# Fitting a nanobody to a mixed surface on an ArsR family regulator

The target, a bacterial ArsR family transcriptional regulator, poses a problem of mixed chemistry. Its site spans helices and loops where charged side chains lie close to alanine, leucine and serine, so a binder must cover nonpolar surface without stranding charges. The binder here is a nanobody, and residues are numbered sequentially along each chain rather than by an antibody scheme.

Target sequence: MRQLVRTTKAIADESRIRILGALRSRELCVCQLIELLGLAPSTVSKHLSILKNARLVNSRKQGRWMYYRLAGEDAPEAIKTALAWVLSSLADKHRTVEDEQRLIEILKIDPEILCSRQAQTDRCEARV

Starting nanobody: EVQLLESGGGLVQPGGSLRLSCAASGRVSGIYLGAWFRQAPGKERELVSEITRRGRTTYADSVKGRFTISRDNSKNTLYLQMNSLKPEDTAVYYCNAILLTRRFAGLYWGQGTLVTVSS

Co-folded model of the target and the binder:
């Protein structure tokens, strides 16, 4: 019961749904998600924490950067179903197409440059 | 009990070709969204290609013109035809799909198949 409530609460937010959609194509760091969403760094970091606590995303450290990805095959069946529902609901939606196009441009930018431009950010690093 | 099973990986010389297959097992009525990912040593896992239920395909820039994703809906199977292979294509390739069952949909991953491109 508690995990079900945590999962449904985590999905009940437009920004978090957009994050899940964006992570479909590849792992992303916080700076890339900040650029995509246009939200404050602390807000995006909070969104990622909520998604991780709900087991919808995983993170890994690569160098000084923290990358996020959708939960993998070791996820509980309920999480696999939740992700399938979100991703299928987003398929071909106008917002999803816009986010995909924006993400293509964002991925051309060096993450260090993005993080530097966003100033005071520690979002791409583990345990900053 | 739904599973994705990849096959077709192996060792191939540069310029060669391989065809990867990914069969869905269990009580699956269809593939809503199918994809191939790859992960080279020391690199992040990346989307290689994706195909929607209606047949829209996308490709990473690094593989456009060389790789072709397809599916056989009667067999619930995804394919990745890889031509003109380069050493940079060396990676573990993962099948990923949203599979439809009678009751639900779910997002599933295969265990991966290794592709090595070397002389």
């Amino acid at each position: 019961m508690r995990q079900l409530v945590r999962t449904t609460k985590a999905i009940a937010d437009e920004s978090r749904i957009r994050i899940l959609g964006a992570l479909r194509s590849r792992e992303l760091c916080v700076c890339q998600l900040i650029e995509l969403l246009g939200l404050a760094p602390s807000t995006v970091s909070k969104h990622l924490s909520i998604l991780k606590n709900a087991r919808l995303v995983n993170s890994r450290k690569q160098g000084r950067w923290m990358y996020y990805r959708l939960a993998g095959e070791d996820a509980p069946e309920a999480i696999k179903t939740a992700l399938a529902w979100v991703l299928s609901s987003l398929a071909d939606k106008h917002r999803t197409v816009e986010d995909e196009q924006r993400l293509i441009e964002i991925l051309k930018i060096d993450p260090e440059i993005l993080c530097s431009r966003q100033a005071q950010t520690d979002r791409c690093e583990a345990r900053v | 009990e739904v599973q994705l099973l990849e096959s077709g990986g192996g060792l191939v010389q540069p310029g060669g070709s391989l065809r990867l297959s990914c069969a869905a097992s269990g009580r699956v009525s269809g593939i809503y969204l199918g994809a191939w990912f790859r992960q080279a040593p020391g690199k992040e896992r990346e989307l290689v290609s994706e195909i929607t239920r209606r047949g829209r395909t996308t490709y990473a820039d690094s593989v456009k013109g060389r790789f072709t994703i397809s599916r056989d809906n009667s067999k619930n199977t995804l394919y990745l035809q890889m031509n003109s292979l380069k050493p940079e294509d060396t990676a573990v390739y993962y099948c990923n799909a949203i599979l439809l069952t009678r009751r639900f949909a779910g997002l599933y991953w295969g265990q991966g198949t290794l592709v090595t491109v070397s002389s």

All structures and binding outcomes here are computed, not measured. Each variant makes one change to the running best, which begins as the starting nanobody.

## 1. Y to F at position 32

Is this CDR1 variant predicted to retain, exceed or fall short of the starting design's binding? It retains it, so the running best is unchanged. Both rings rest against target S88, which suggests that the tyrosine hydroxyl adds little.

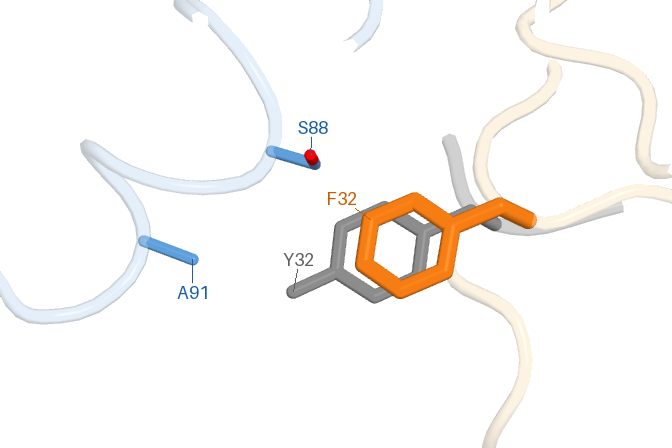
Y to F at position 32 is shown with target S88 and A91, with the old side chain gray, the new one orange and target residues blue, as in every close-up. Dashes in these pictures mark polar contacts in a single prediction; the text goes by what most predictions agree on, which may be fewer bonds.

## 2. G to W at position 106

Is this CDR3 variant expected to bind the target worse? No, better, and it becomes the running best. Glycine only grazes target K80, T81 and A84, whereas tryptophan lies against A71, K80 and L83. Its broad ring probably covers nonpolar surface that glycine leaves bare.

The pose also shifts, which may contribute. Binder L33 meets target A91, binder E44 meets target L107, and binder R103 forms a salt bridge with target E77. Binder L47 leaves target S25, and the binder's own L107 loses its backbone hydrogen bond to target K80.

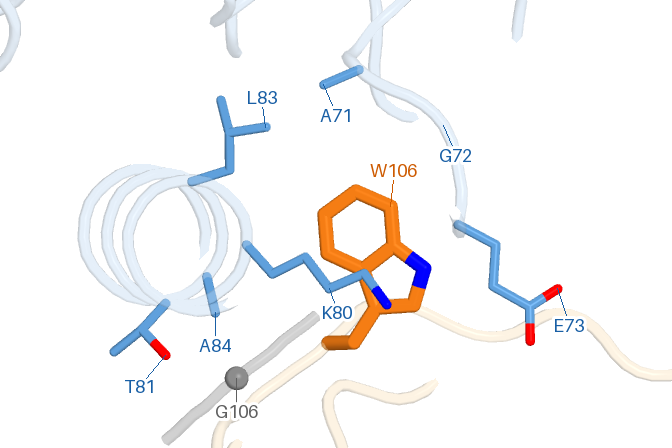
G to W at position 106 is shown with target A71, K80, T81, L83 and A84.

## 3. L to D at position 33

Does this CDR1 change compromise predicted binding? Yes, severely, and it is discarded. Leucine sits against target A91, while the aspartate variant cannot be placed on the target with confidence. A short, charged side chain is probably a poor partner for alanine's methyl group.

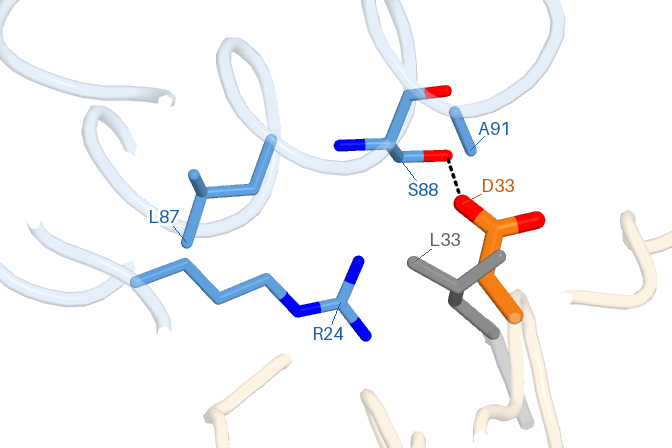
L to D at position 33 is shown with target R24, L87, S88 and A91.

## 4. R to N at position 103

How would you describe the predicted impact of this CDR3 change on binding? It is negative, so arginine stays. R103 lies along target E77 and pairs with its charge, while asparagine makes no lasting contact, probably because it is shorter and neutral. The backbone hydrogen bond from binder A105 to target T81 also disappears.

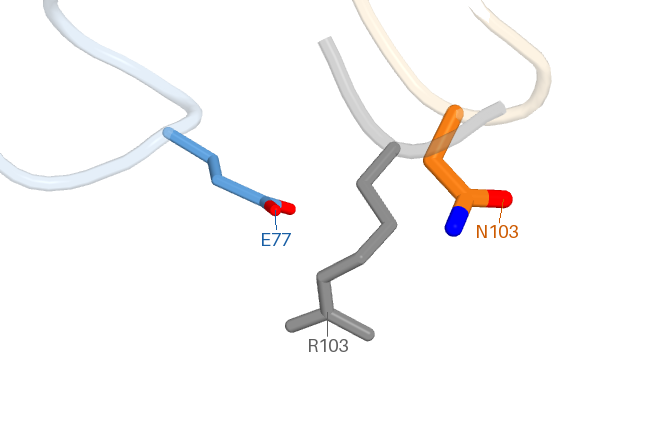
R to N at position 103 is shown with target E77.

## 5. Y to F at position 32, with W106 present

Is this change neutral for modelled binding now that the pose has shifted? Yes, and the running best keeps its tyrosine. Y32 rests on target S88, while phenylalanine has no consistent partner. That contact therefore seems to matter little.

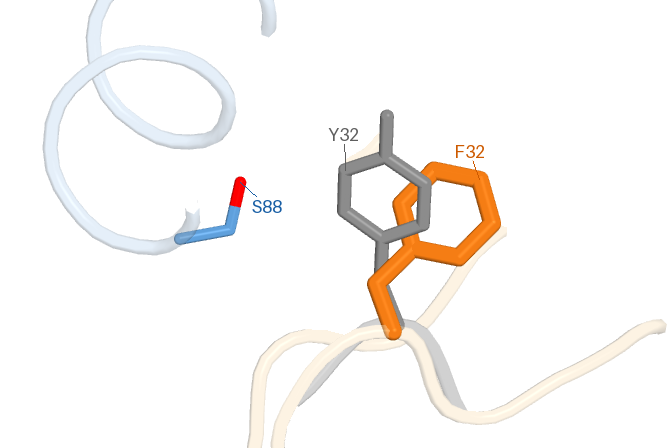
Y to F at position 32 is shown with target S88.

## 6. F to Y at position 104

Is this CDR3 change predicted to let the binder engage the target more strongly? Yes, and the variant becomes the running best, carrying Y104 and W106. Both rings lie against target E77 and K80, so the contacts do not explain the gain. A hydroxyl may suit these charged neighbours, though no new hydrogen bond appears.

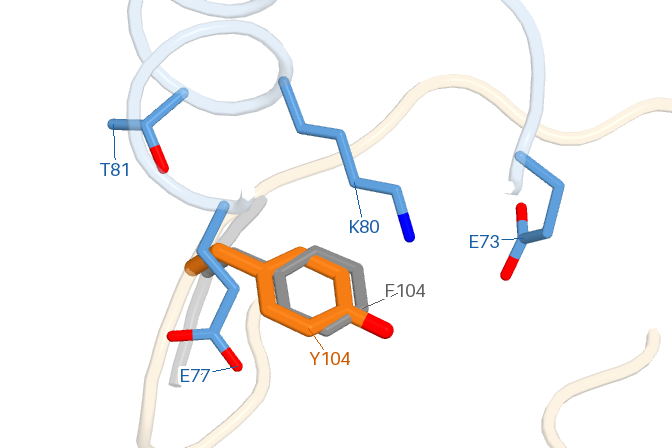
F to Y at position 104 is shown with target E73, E77, K80 and T81.

## 7. W to A at position 106

Does this variant's predicted binding match, exceed or fall short of the running best's? It falls far short, so tryptophan stays. In the running best, W106 covers target A71, G72, E73, K80 and L83 and hydrogen-bonds to E73. Alanine reaches only K80. Binder E44, E50 and R103 also stop resting against target L107, A91 and E77, respectively, suggesting that the large ring helps seat the wider interface.

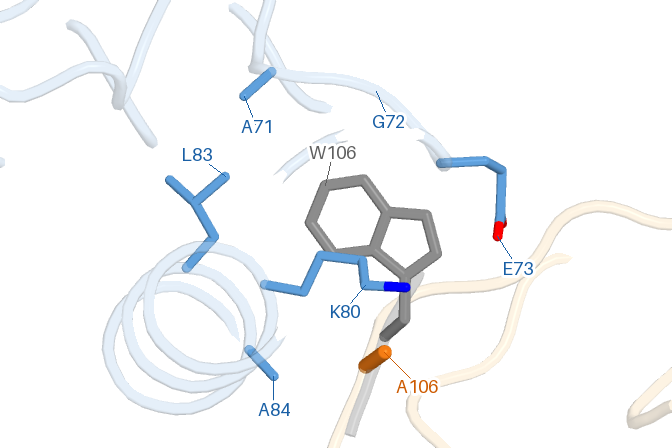
W to A at position 106 is shown with target A71, G72, E73, K80 and L83.

## 8. E to D at position 50

Is this CDR2 variant expected to bind worse? Yes, much worse, and it is dropped. Both acids form a salt bridge with target R24, but only glutamate also touches A91. New contacts from binder L33, R45 and T52 to target S88, R26 and D92, respectively, do not compensate. The shorter acid may force a less favorable fit to reach R24.

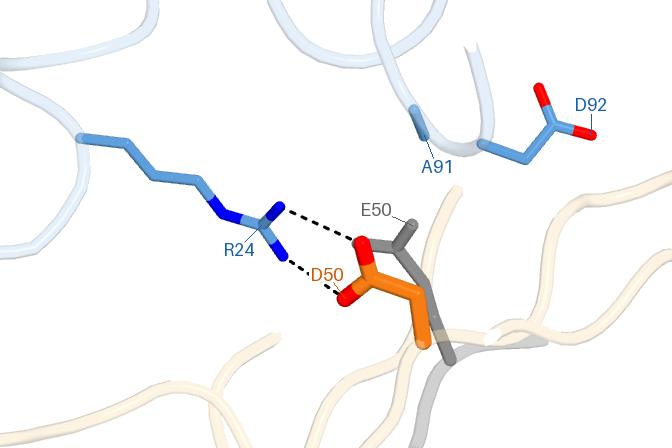
E to D at position 50 is shown with target R24, A91 and D92.

## 9. Y to I at position 32

Does this change compromise predicted binding? No, it is an improvement, and I32 joins Y104 and W106 in the running best. Tyrosine rests on target S88, which isoleucine merely brushes, so direct contact does not account for the gain. A branched aliphatic side chain may suit the shape of CDR1 better than a ring.

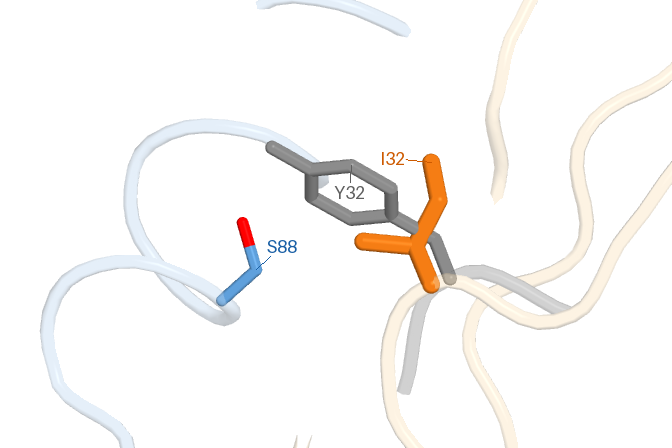
Y to I at position 32 is shown with target S88.

## 10. I to H at position 32

What impact is this change expected to have on binding? It is negative, so isoleucine remains. Both side chains only skim target S88, leaving the difference unexplained by contacts. Histidine is another ring, so the result fits a possible preference for an aliphatic side chain here.

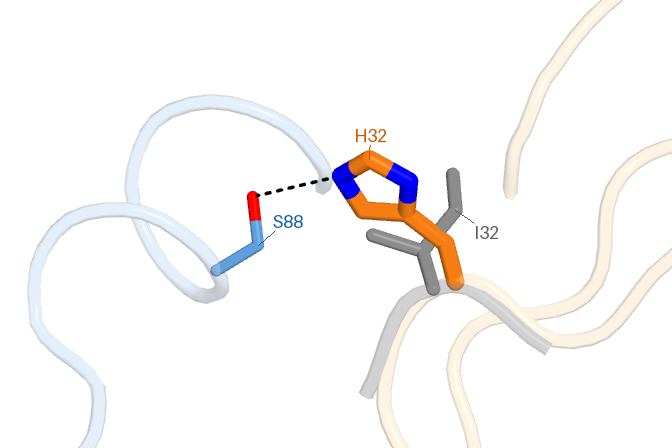
I to H at position 32 is shown with target S88.

## 11. L to F at position 33

Is this a neutral change for modelled binding? No, it is highly detrimental, and leucine is kept. L33 lies against target A91, but phenylalanine leaves the binder without a reliable pose, as aspartate does. Being nonpolar is apparently not enough, and leucine's size and shape probably matter too.

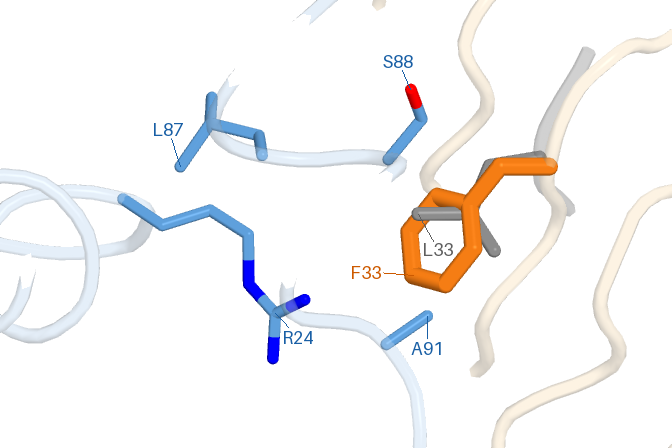
L to F at position 33 is shown with target R24, L87, S88 and A91.

## 12. W to T at position 106

Is this variant predicted to engage the target more strongly? No, less strongly, so W106 is retained. Tryptophan here covers target G72, E73 and K80. Threonine instead sits against T81, hydrogen-bonding to it and to the backbone of K80 and T81.

The pose shifts, parting binder L33 from target A91 and binder I98 from target L87. Binder E44 leaves target L107 for a salt bridge with R60, beside the like-charged E27. The new polar bonds apparently cannot replace the ring's broad coverage.

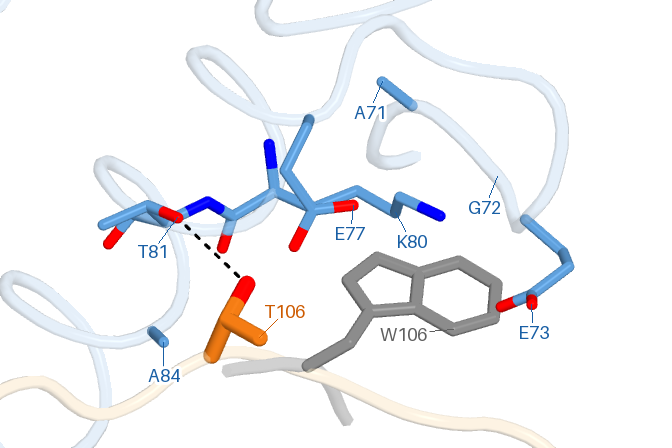
W to T at position 106 is shown with target G72, E73, K80 and T81.

## 13. I to N at position 98

Does this CDR3 variant retain, exceed or fall short of the running best's predicted binding? It falls far short and is set aside. Isoleucine nestles against target A84, L87 and S88, while asparagine yields no trustworthy pose. This largely nonpolar helix face probably offers too little to repay an amide for shedding its water.

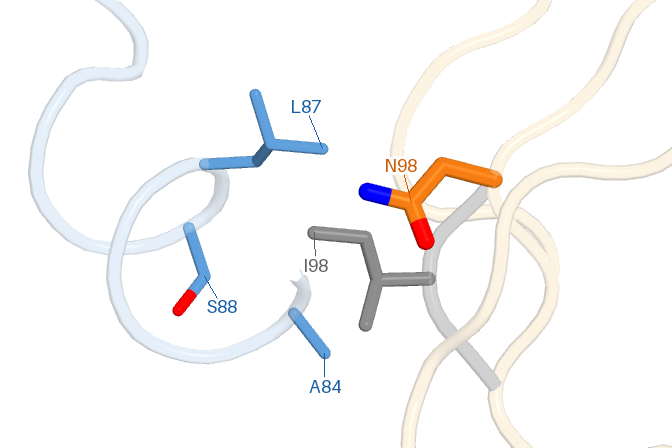
I to N at position 98 is shown with target A84, L87 and S88.

## 14. L to F at position 107

Is this CDR3 variant expected to bind worse? Yes, far worse, so the binder keeps L107. Leucine lightly touches target R24, L70 and L87. Phenylalanine presses more fully on L70 and L87, but binder A105 loses its backbone hydrogen bond to target T81. The larger ring may push the loop out of position.

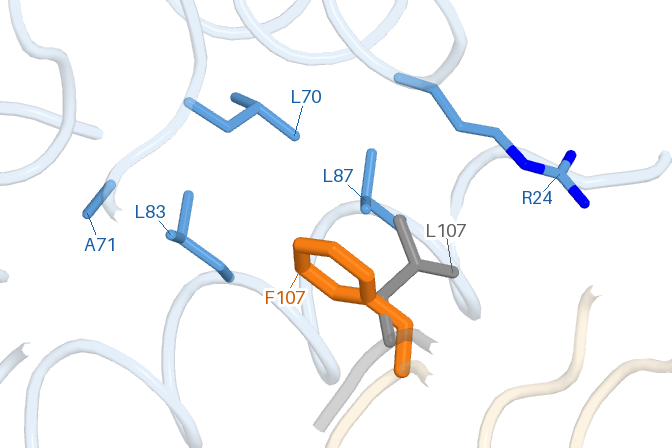
L to F at position 107 is shown with target R24, L70 and L87.

## 15. E to D at position 50, with I32 present

Does this change compromise predicted binding in this setting? Yes, though less severely than before, and glutamate stays. Both acids pair with target R24, and with aspartate binder L33 gains contact with target S88. No listed contact is lost to explain the drop, but glutamate's extra reach may again allow a better fit.

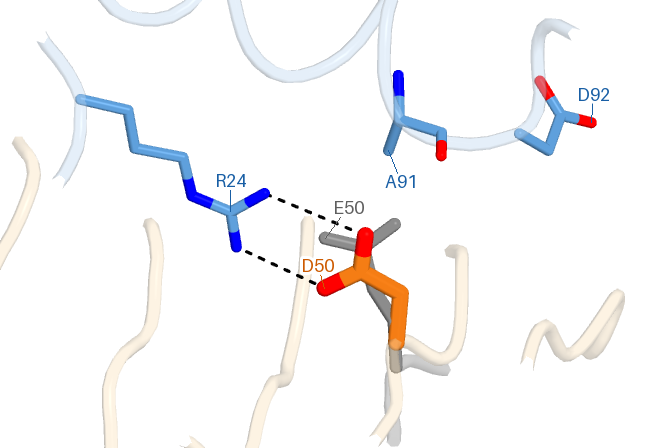
E to D at position 50 is shown with target R24, A91 and D92.

## The best design overall

The final design carries G to W at position 106, F to Y at position 104 and Y to I at position 32. It is predicted to bind far better than the start, with moderate confidence in the modelled interface.

Final nanobody: EVQLLESGGGLVQPGGSLRLSCAASGRVSGIILGAWFRQAPGKERELVSEITRRGRTTYADSVKGRFTISRDNSKNTLYLQMNSLKPEDTAVYYCNAILLTRRYAWLYWGQGTLVTVSS

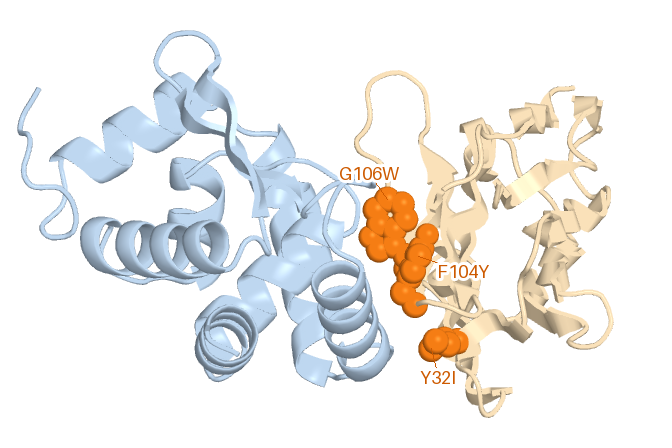
The whole final complex is shown with the target pale blue, the binder pale orange and the side chains that differ from the start as orange spheres.

## What this target wants from a binder

The predictions favor an interface carried largely by CDR3. Binder position 106 needs a broad ring, here tryptophan, against target G72, E73 and K80. Tyrosine is preferred to phenylalanine at 104, beside target E77 and K80, and the backbone of binder A105 bonds to target T81.

They also favor aliphatic side chains: isoleucine at 98 against target A84, L87 and S88, leucine at 33 against target A91, and leucine at 107. Isoleucine is preferred at 32 despite little direct contact. Long charged side chains supply the salt bridges, with binder R103 reaching target E77 and binder E50 reaching target R24. Binder F37 and N96 also contact R24, but are untested.

The predictions disfavor small residues at 106, aspartate at 33, asparagine at 98 or 103, a shorter acid at 50, histidine at 32, and phenylalanine at 33 or 107.